Shaping a nanobody interface against a GRF-like zinc ribbon protein

The target is a GRF-like zinc ribbon domain-containing protein from Pleosporales fungi, and the sequence used here may be a single domain of it. Its binding site combines strands bearing aromatic side chains with loops rich in arginine.

Target sequence: MTTSSTPAYPSRCRRCDSRVTLMFTRSNNRIGNAGRPYYKCLTCTKFLCFADSRGLDPSNPLCSCGIPSRRQISGPARCVPRGLHYVCSQGGCSFYSPMHGDYGQISLDEEIASLFIQLSFI

Starting nanobody (VHH): QVQLVESGGGSVQAGGSLRLSCAASGYTLSTLVVGWFRQAPGKEREGVAALDGRDGSTYYADSVKGRFTVSLDNAKNTVYLQMNSLKPEDTALYYCAATDTRGPDLDDADFYTYWGQGTQVTVSA

Backbone model:
Amino acid sequence: MTTSSTPAYPSRCRRCDSRVTLMFTRSNNRIGNAGRPYYKCLTCTKFLCFADSRGLDPSNPLCSCGIPSRRQISGPARCVPRGLHYVCSQGGCSFYSPMHGDYGQISLDEEIASLFIQLSFI
Amino acid sequence: QVQLVESGGGSVQAGGSLRLSCAASGYTLSTLVVGWFRQAPGKEREGVAALDGRDGSTYYADSVKGRFTVSLDNAKNTVYLQMNSLKPEDTALYYCAATDTRGPDLDDADFYTYWGQGTQVTVSA
């Protein structure tokens, strides 16, 4: 059984019940997010979630919506650069959970981060 | 519904300072990411500075590092952008924006949900 999750994409915005729109991030976004597909509600102007399967895994912690979260890596400007964390996979709640190791939030070096992106782990 | 109101824009000579304010209602800014964006005529909107109220992370565009400082006053539910050593190229319409979404990049407008109307900053040579 594949545990690489097939994304459960929202068809409608939870706030206004409008159909969501597929959009793509800017080509100059950093750390593997250039041109990445995502769903947005244009009525509410709300980013909901990425439209790909990157970082999805049934074993991820459940978000407040009760579904498996998405694993992500923070950008270089965050307090913990390239820090691993989990967010709501559908944009339905504000769930955020840093992944901690023995010495604080786990941070990937750039080479490992690139590999994880290629493997869709983030 | 989150409402954001910017203030503090105006005209100043190069080398001067301005402080922009972004007052929020409807949400507590300490639970949000708040960003400052700007758009000059004929240019794309660009991220200037941002602050994640939950973990204290900040972002500054290279063009403003060392000159601009973003800060949050929890008691007033207000984010400030202190702009020092202003240059004519800082002239733009400045927007405050906020989101509860934890996108990977703080400088990407695609991840921001709530937007103010903007306040004009004009820096003369």

All structures and binding outcomes described here are computed predictions, and none comes from an experiment. Residues are numbered sequentially along each chain, not by an antibody scheme.

At the outset, the binder's CDR2 loop places Asp52 and Ser57 against target Arg78. Its CDR3 loop covers target Phe47 and Phe50 and offers aspartates to target Arg26, Arg30 and Lys46. Every substitution is in the binder, and each mutant is built on and compared with the incumbent, the best design so far.

Gly53Pro outperforms the starting design in silico and becomes the incumbent. Neither residue at this CDR2 position holds a lasting contact with the target, and contacts with target Gln72 and Thr25 disappear elsewhere. The contacts do not explain the gain, though proline may restrict the loop to a useful shape.

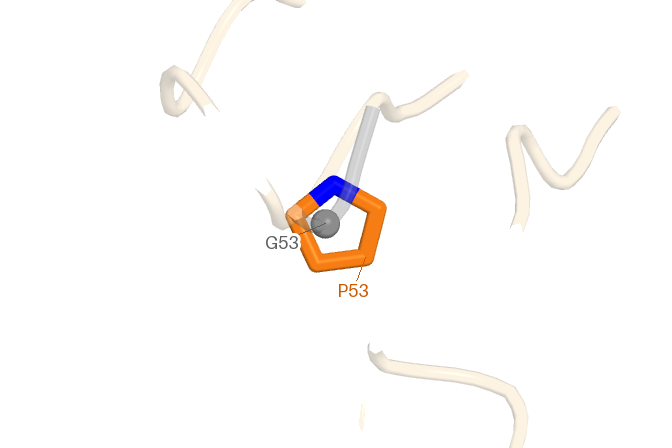
Gly53Pro is shown with the old residue in gray and the new in orange; target residues, blue in close-ups, are too distant to appear. The close-ups each come from a single predicted structure, whose polar contacts are dashed; the discussion ignores those that don't recur across predictions.

Thr101Arg, in CDR3, is expected to hurt binding. The threonine rests against target Phe47, whereas the arginine mutant cannot be placed reliably on the target. A long, positive side chain may be unwelcome on so basic a surface, and threonine stays.

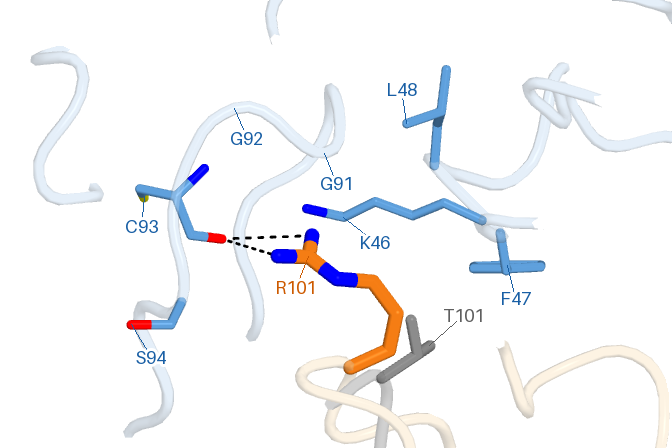
Thr101Arg is shown with target residues including Lys46, Phe47 and Ser94.

With Thr113Ile/Tyr114Phe, the modelled interface deteriorates sharply. In the incumbent, binder Thr113 lies against target Thr45 and Lys46, its backbone hydrogen-bonded to the former, while binder Tyr114 hydrogen-bonds to target Arg15. Both substitutions remove a hydroxyl from the end of CDR3, but the mutant has no dependable bound structure, and neither can be blamed alone.

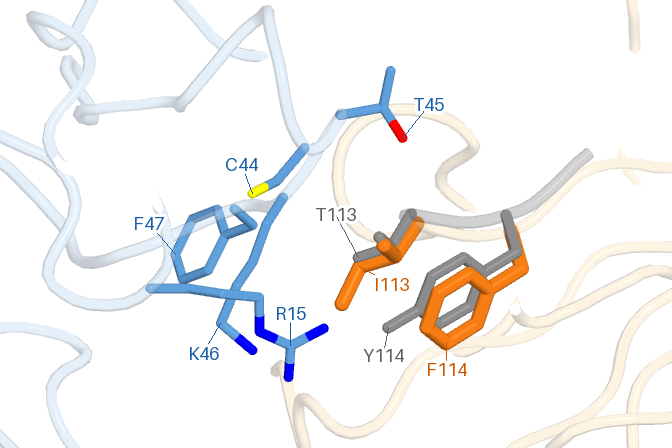
Thr113Ile/Tyr114Phe is shown near target Arg15, Thr45 and Lys46.

Asp107Glu leaves predicted binding about the same and is not kept. The CDR3 aspartate's backbone hydrogen-bonds to target Arg26, while the glutamate finds no stable partner. Preserving negative charge near the target's arginines may matter more than this particular bond.

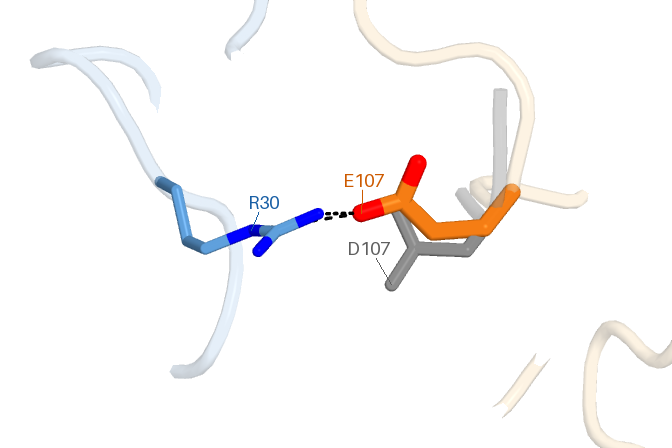
Asp107Glu is shown beside target Arg30.

Pro104Gly/Ala109Pro greatly outperforms the incumbent in silico, and both CDR3 substitutions are carried forward. Binder Pro104 lies against target Asn33 and Phe50 and shares a backbone hydrogen bond with target Gly75; glycine instead bonds through its backbone to target Arg78. Binder Pro109 settles against target Arg26, which alanine only grazes. Binder Gly103 and Asp105 also gain hydrogen bonds to target Gln72 and Asn33, respectively, and binder Arg102 no longer sits near the like charge of target Arg78. Relocating the proline plausibly reshapes the loop, although the credit belongs to the pair.

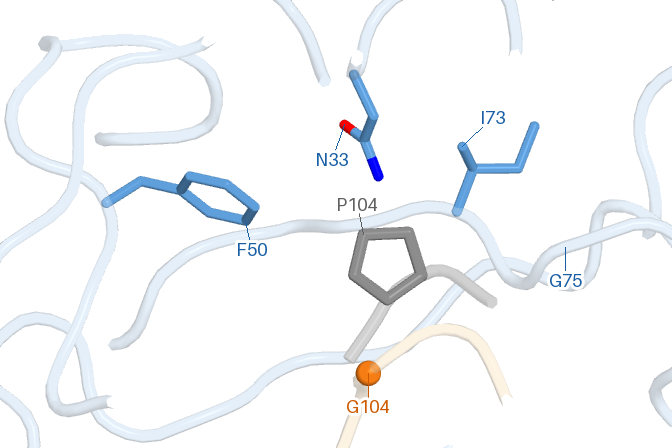
Pro104Gly is shown with target Asn33, Phe50, Ile73 and Gly75.

Val33Thr/Arg102Lys underperforms in silico and is set aside. In CDR1, threonine brushes target Arg78 where valine has no persistent contact. In CDR3, lysine lies against target Tyr96 just as arginine does. The bond from binder Tyr114 to target Arg15 is lost, but this mutant alone cannot show which substitution is responsible.

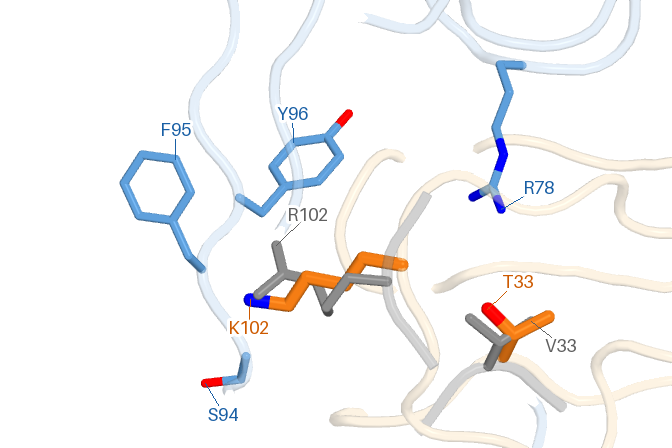
Val33Thr/Arg102Lys is shown with target Arg78, Ser94, Phe95 and Tyr96.

Leu106Ile is expected to hurt binding severely. The CDR3 leucine packs against target Arg78, which isoleucine scarcely reaches, and the hydrogen bonds from binder Gly104 to that arginine and from binder Tyr114 to target Arg15 vanish. Since the side chains are isomers, the likely cause is shape: isoleucine branches closer to the backbone.

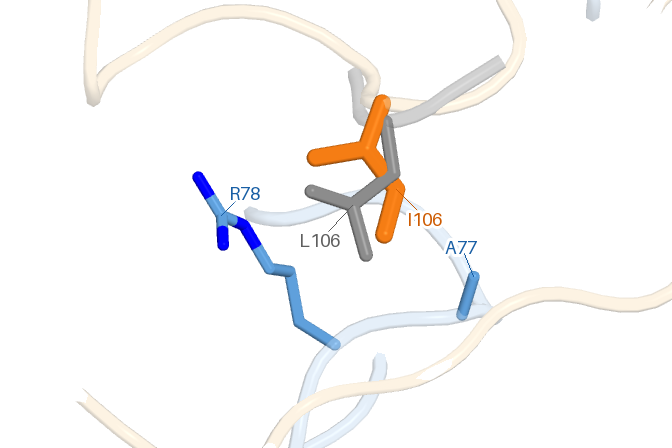
Leu106Ile is shown beside target Ala77 and Arg78.

With Asp108Gly, the modelled interface improves, giving a new incumbent. The CDR3 aspartate forms a salt bridge with target Arg26 and a hydrogen bond with target Asn29, while glycine merely skims both. Binder Asp107 takes over a salt bridge to target Arg30 from binder Asp105, and binder Asp110 gains packing against target Thr25, though binder Gly104 loses its bond to target Arg78. Glycine's small size and backbone freedom may let its neighbors fit better, outweighing the contacts surrendered.

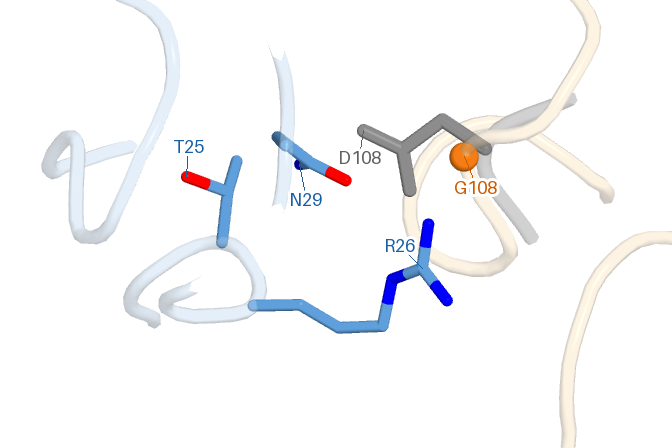
Asp108Gly is shown with target Thr25, Arg26 and Asn29.

Gly108Asp/Phe111Tyr underperforms in silico by a wide margin. The restored aspartate regains its bonds to target Arg26 and Asn29, but where binder Phe111 contacts target Phe47 and Phe50, tyrosine keeps only the former. The binder shifts, gaining CDR2 contacts with target Ser94 and Tyr96 and losing interactions with target Cys79, Arg30 and Thr25. The added hydroxyl may suit the nonpolar patch poorly, though the reversion probably contributes too.

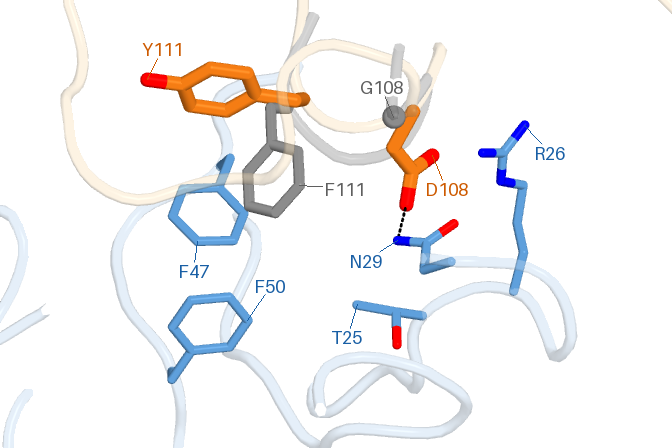
Gly108Asp/Phe111Tyr is shown with target Arg26, Asn29, Phe47 and Phe50.

Thr101Leu performs on a par with the incumbent in silico, so threonine remains. Both side chains lean on target Phe47. The position evidently tolerates some extra nonpolar bulk, suggesting that arginine's difficulty lies in its charge or length.

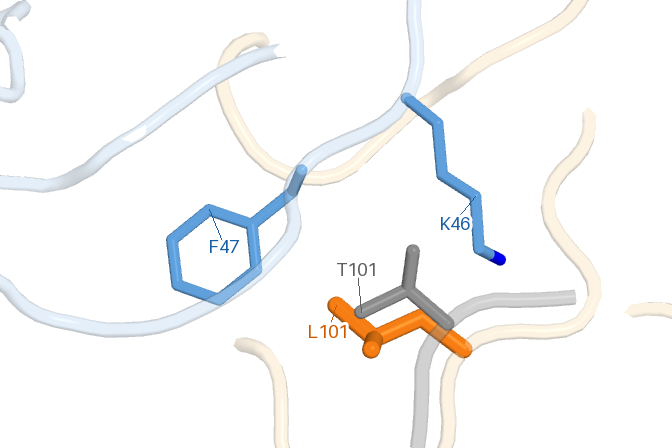
Thr101Leu is shown beside target Lys46 and Phe47.

Under Val33Thr/Asp110Leu, the modelled interface deteriorates. Binder Asp110 packs against target Thr25 and Tyr38 and hydrogen-bonds to that tyrosine and to the backbone of target Arg26. Leucine extends the packing to target Phe47 and Phe50 but forfeits the hydrogen bonds, while binder Thr33 again just grazes target Arg78. Gains elsewhere, including a salt bridge from framework Glu44 to target Arg26, do not compensate, and either substitution could carry the cost.

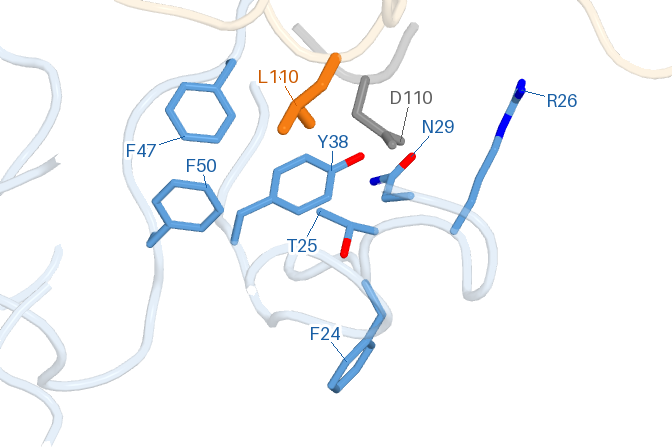
Asp110Leu is shown with target Thr25, Arg26, Tyr38, Phe47 and Phe50.

Leu106Ile, now made in the incumbent carrying Gly108, underperforms in silico. Isoleucine contacts target Ala77 in place of Arg78, and binder Asp105 loses its hydrogen bond to target Asn33. In both backgrounds, then, the poorer prediction accompanies lost packing against the arginine.

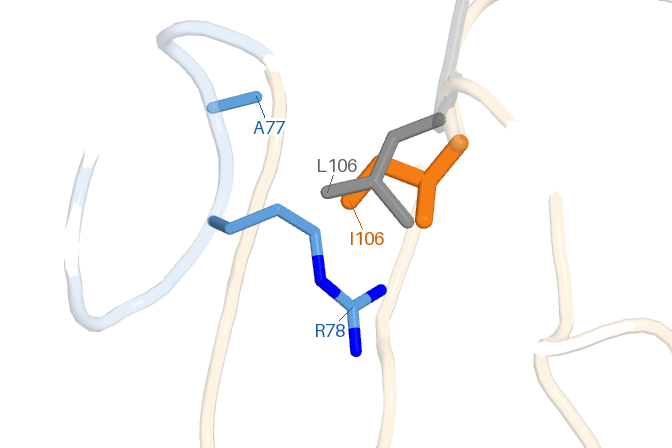
Leu106Ile is shown with target Ala77 and Arg78.

Asp110Leu on its own is expected to hurt binding. Leucine lies against target Thr25, Tyr38 and Phe47, but its side chain cannot replace the aspartate's hydrogen bonds. Binder Asp105 and Pro109 also lose their respective contacts with target Asn33 and Arg26. Despite its aromatic surroundings, this position appears to need a hydrogen-bond acceptor.

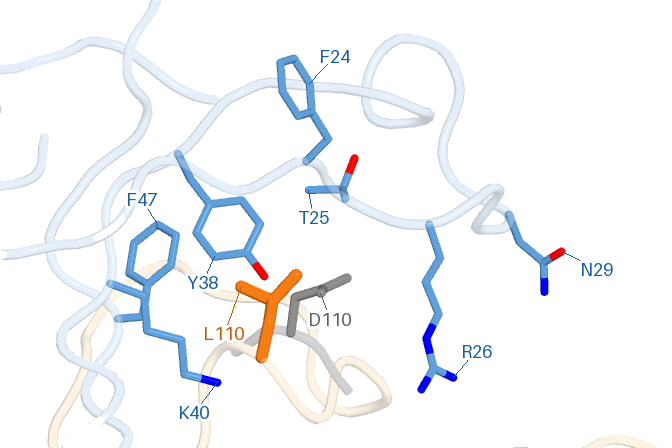
Asp110Leu is shown with target Thr25, Arg26, Tyr38 and Phe47.

Arg102Lys alone makes no appreciable difference in silico and is not adopted. Lysine preserves the packing against target Tyr96 and also reaches target Ser94, so either long, basic side chain seems adequate. This points to Val33Thr as the liability in Val33Thr/Arg102Lys, although the incumbent has since changed.

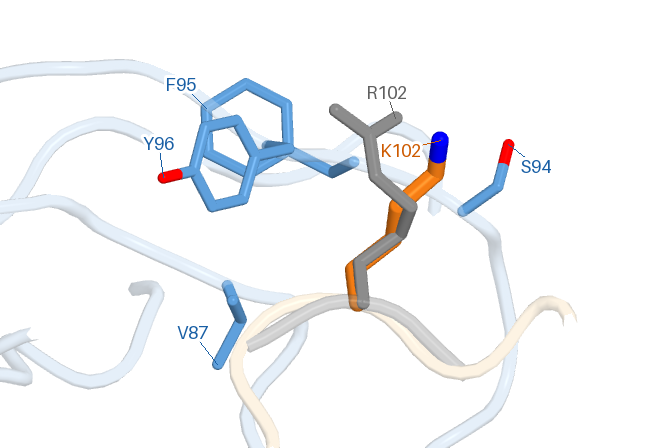
Arg102Lys is shown with target Val87, Ser94, Phe95 and Tyr96.

With Thr101Ile/Arg102Gly, the modelled interface deteriorates markedly. Isoleucine maintains the contact with target Phe47, but glycine has no side chain to lay against target Tyr96 and makes only glancing contacts. Given that leucine is tolerated at binder position 101, removing the arginine is the likelier cause, though it is not tested alone.

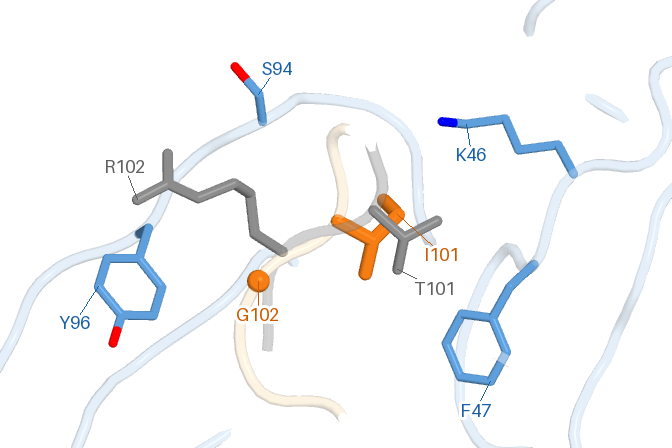
Thr101Ile/Arg102Gly is shown with target Lys46, Phe47, Ser94 and Tyr96.

Gly108Ile is expected to hurt binding greatly. Glycine skims target Arg26 and Asn29, and isoleucine only the latter. Meanwhile, binder Asp105 loses its bond to target Asn33, and binder Asp110 its packing against target Thr25. A bulky, beta-branched residue probably hinders a loop shape that glycine allows.

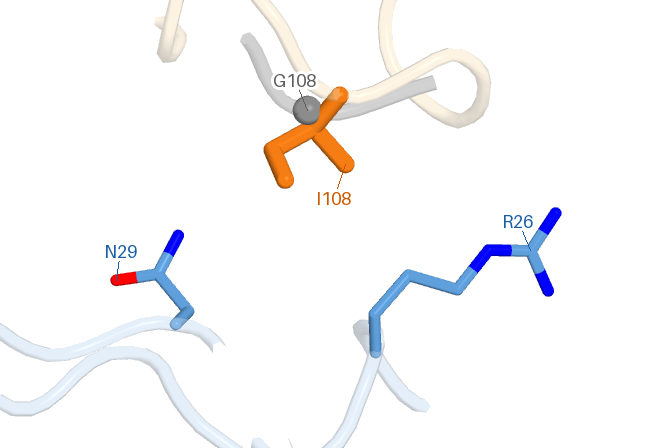
Gly108Ile is shown beside target Arg26 and Asn29.

Asp52Glu is essentially neutral in silico, and the incumbent stands. Glutamate keeps the CDR2 salt bridge to target Arg78 without the aspartate's packing. Binder Gly104 regains its bond to that arginine, while binder Asp55 and Asp107 lose salt bridges to target Arg78 and Arg30, respectively. With the charge preserved, these changes seem to balance.

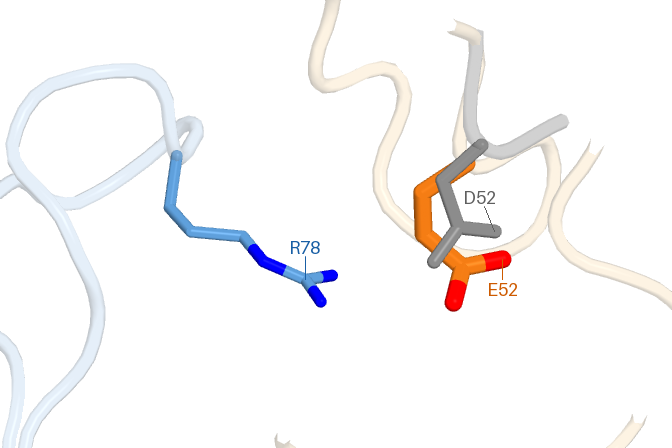
Asp52Glu is shown beside target Arg78.

Asp52Val/Asp110Thr underperforms heavily in silico. It removes the carboxylate that pairs with target Arg78 along with the one beside target Arg26 and Tyr38, and no trustworthy bound arrangement emerges. Losing acidic anchors in both CDR2 and CDR3 is a plausible reason, but their contributions cannot be separated.

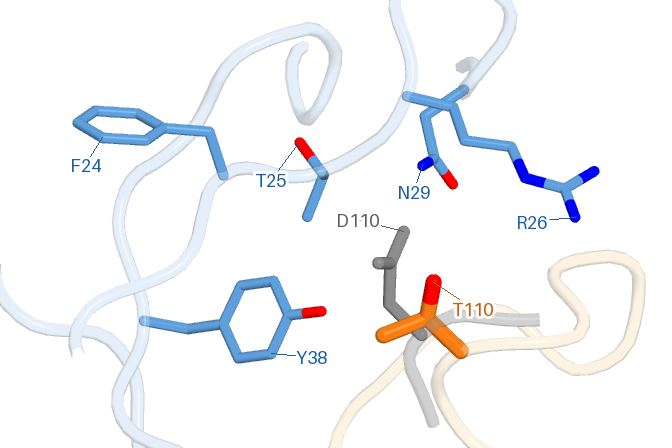
Asp110Thr is shown with target Thr25, Arg26, Asn29 and Tyr38.

The best design overall is Gly53Pro/Pro104Gly/Asp108Gly/Ala109Pro. It far outperforms the starting nanobody in silico, and its interface is predicted with confidence.

Final sequence: QVQLVESGGGSVQAGGSLRLSCAASGYTLSTLVVGWFRQAPGKEREGVAALDPRDGSTYYADSVKGRFTVSLDNAKNTVYLQMNSLKPEDTALYYCAATDTRGGDLDGPDFYTYWGQGTQVTVSA

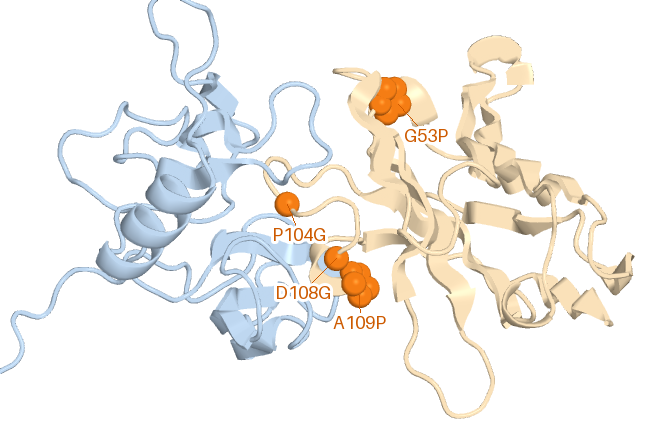
The whole final complex is shown with the target in pale blue, the binder in pale orange and the substituted side chains as orange spheres.

The predictions favor a binder that meets this target's basic residues with acids and its aromatic rings with close packing. Target Arg78 is held by binder Asp52, Asp55, Ser57 and Leu106; either acid serves at position 52, but leucine is preferred to isoleucine at 106. Binder Asp100 and Asp107 pair with target Lys46 and Arg30, respectively, and binder Asp110 hydrogen-bonds to target Tyr38 and the Arg26 backbone. The aromatic surface is best served by binder Phe111 over target Phe47 and Phe50, threonine or leucine at binder position 101, and arginine or lysine at 102 against target Tyr96.

Loop shape appears to matter as well: within the binder, the models favor Pro53, Gly104 together with Pro109, and Gly108. They disfavor arginine at 101, isoleucine at 106 or 108, leucine at 110 and probably threonine at 33. On the weaker evidence of paired substitutions, they also argue against glycine at 102, tyrosine at 111, removing both hydroxyls at 113 and 114, and removing both acids at 52 and 110.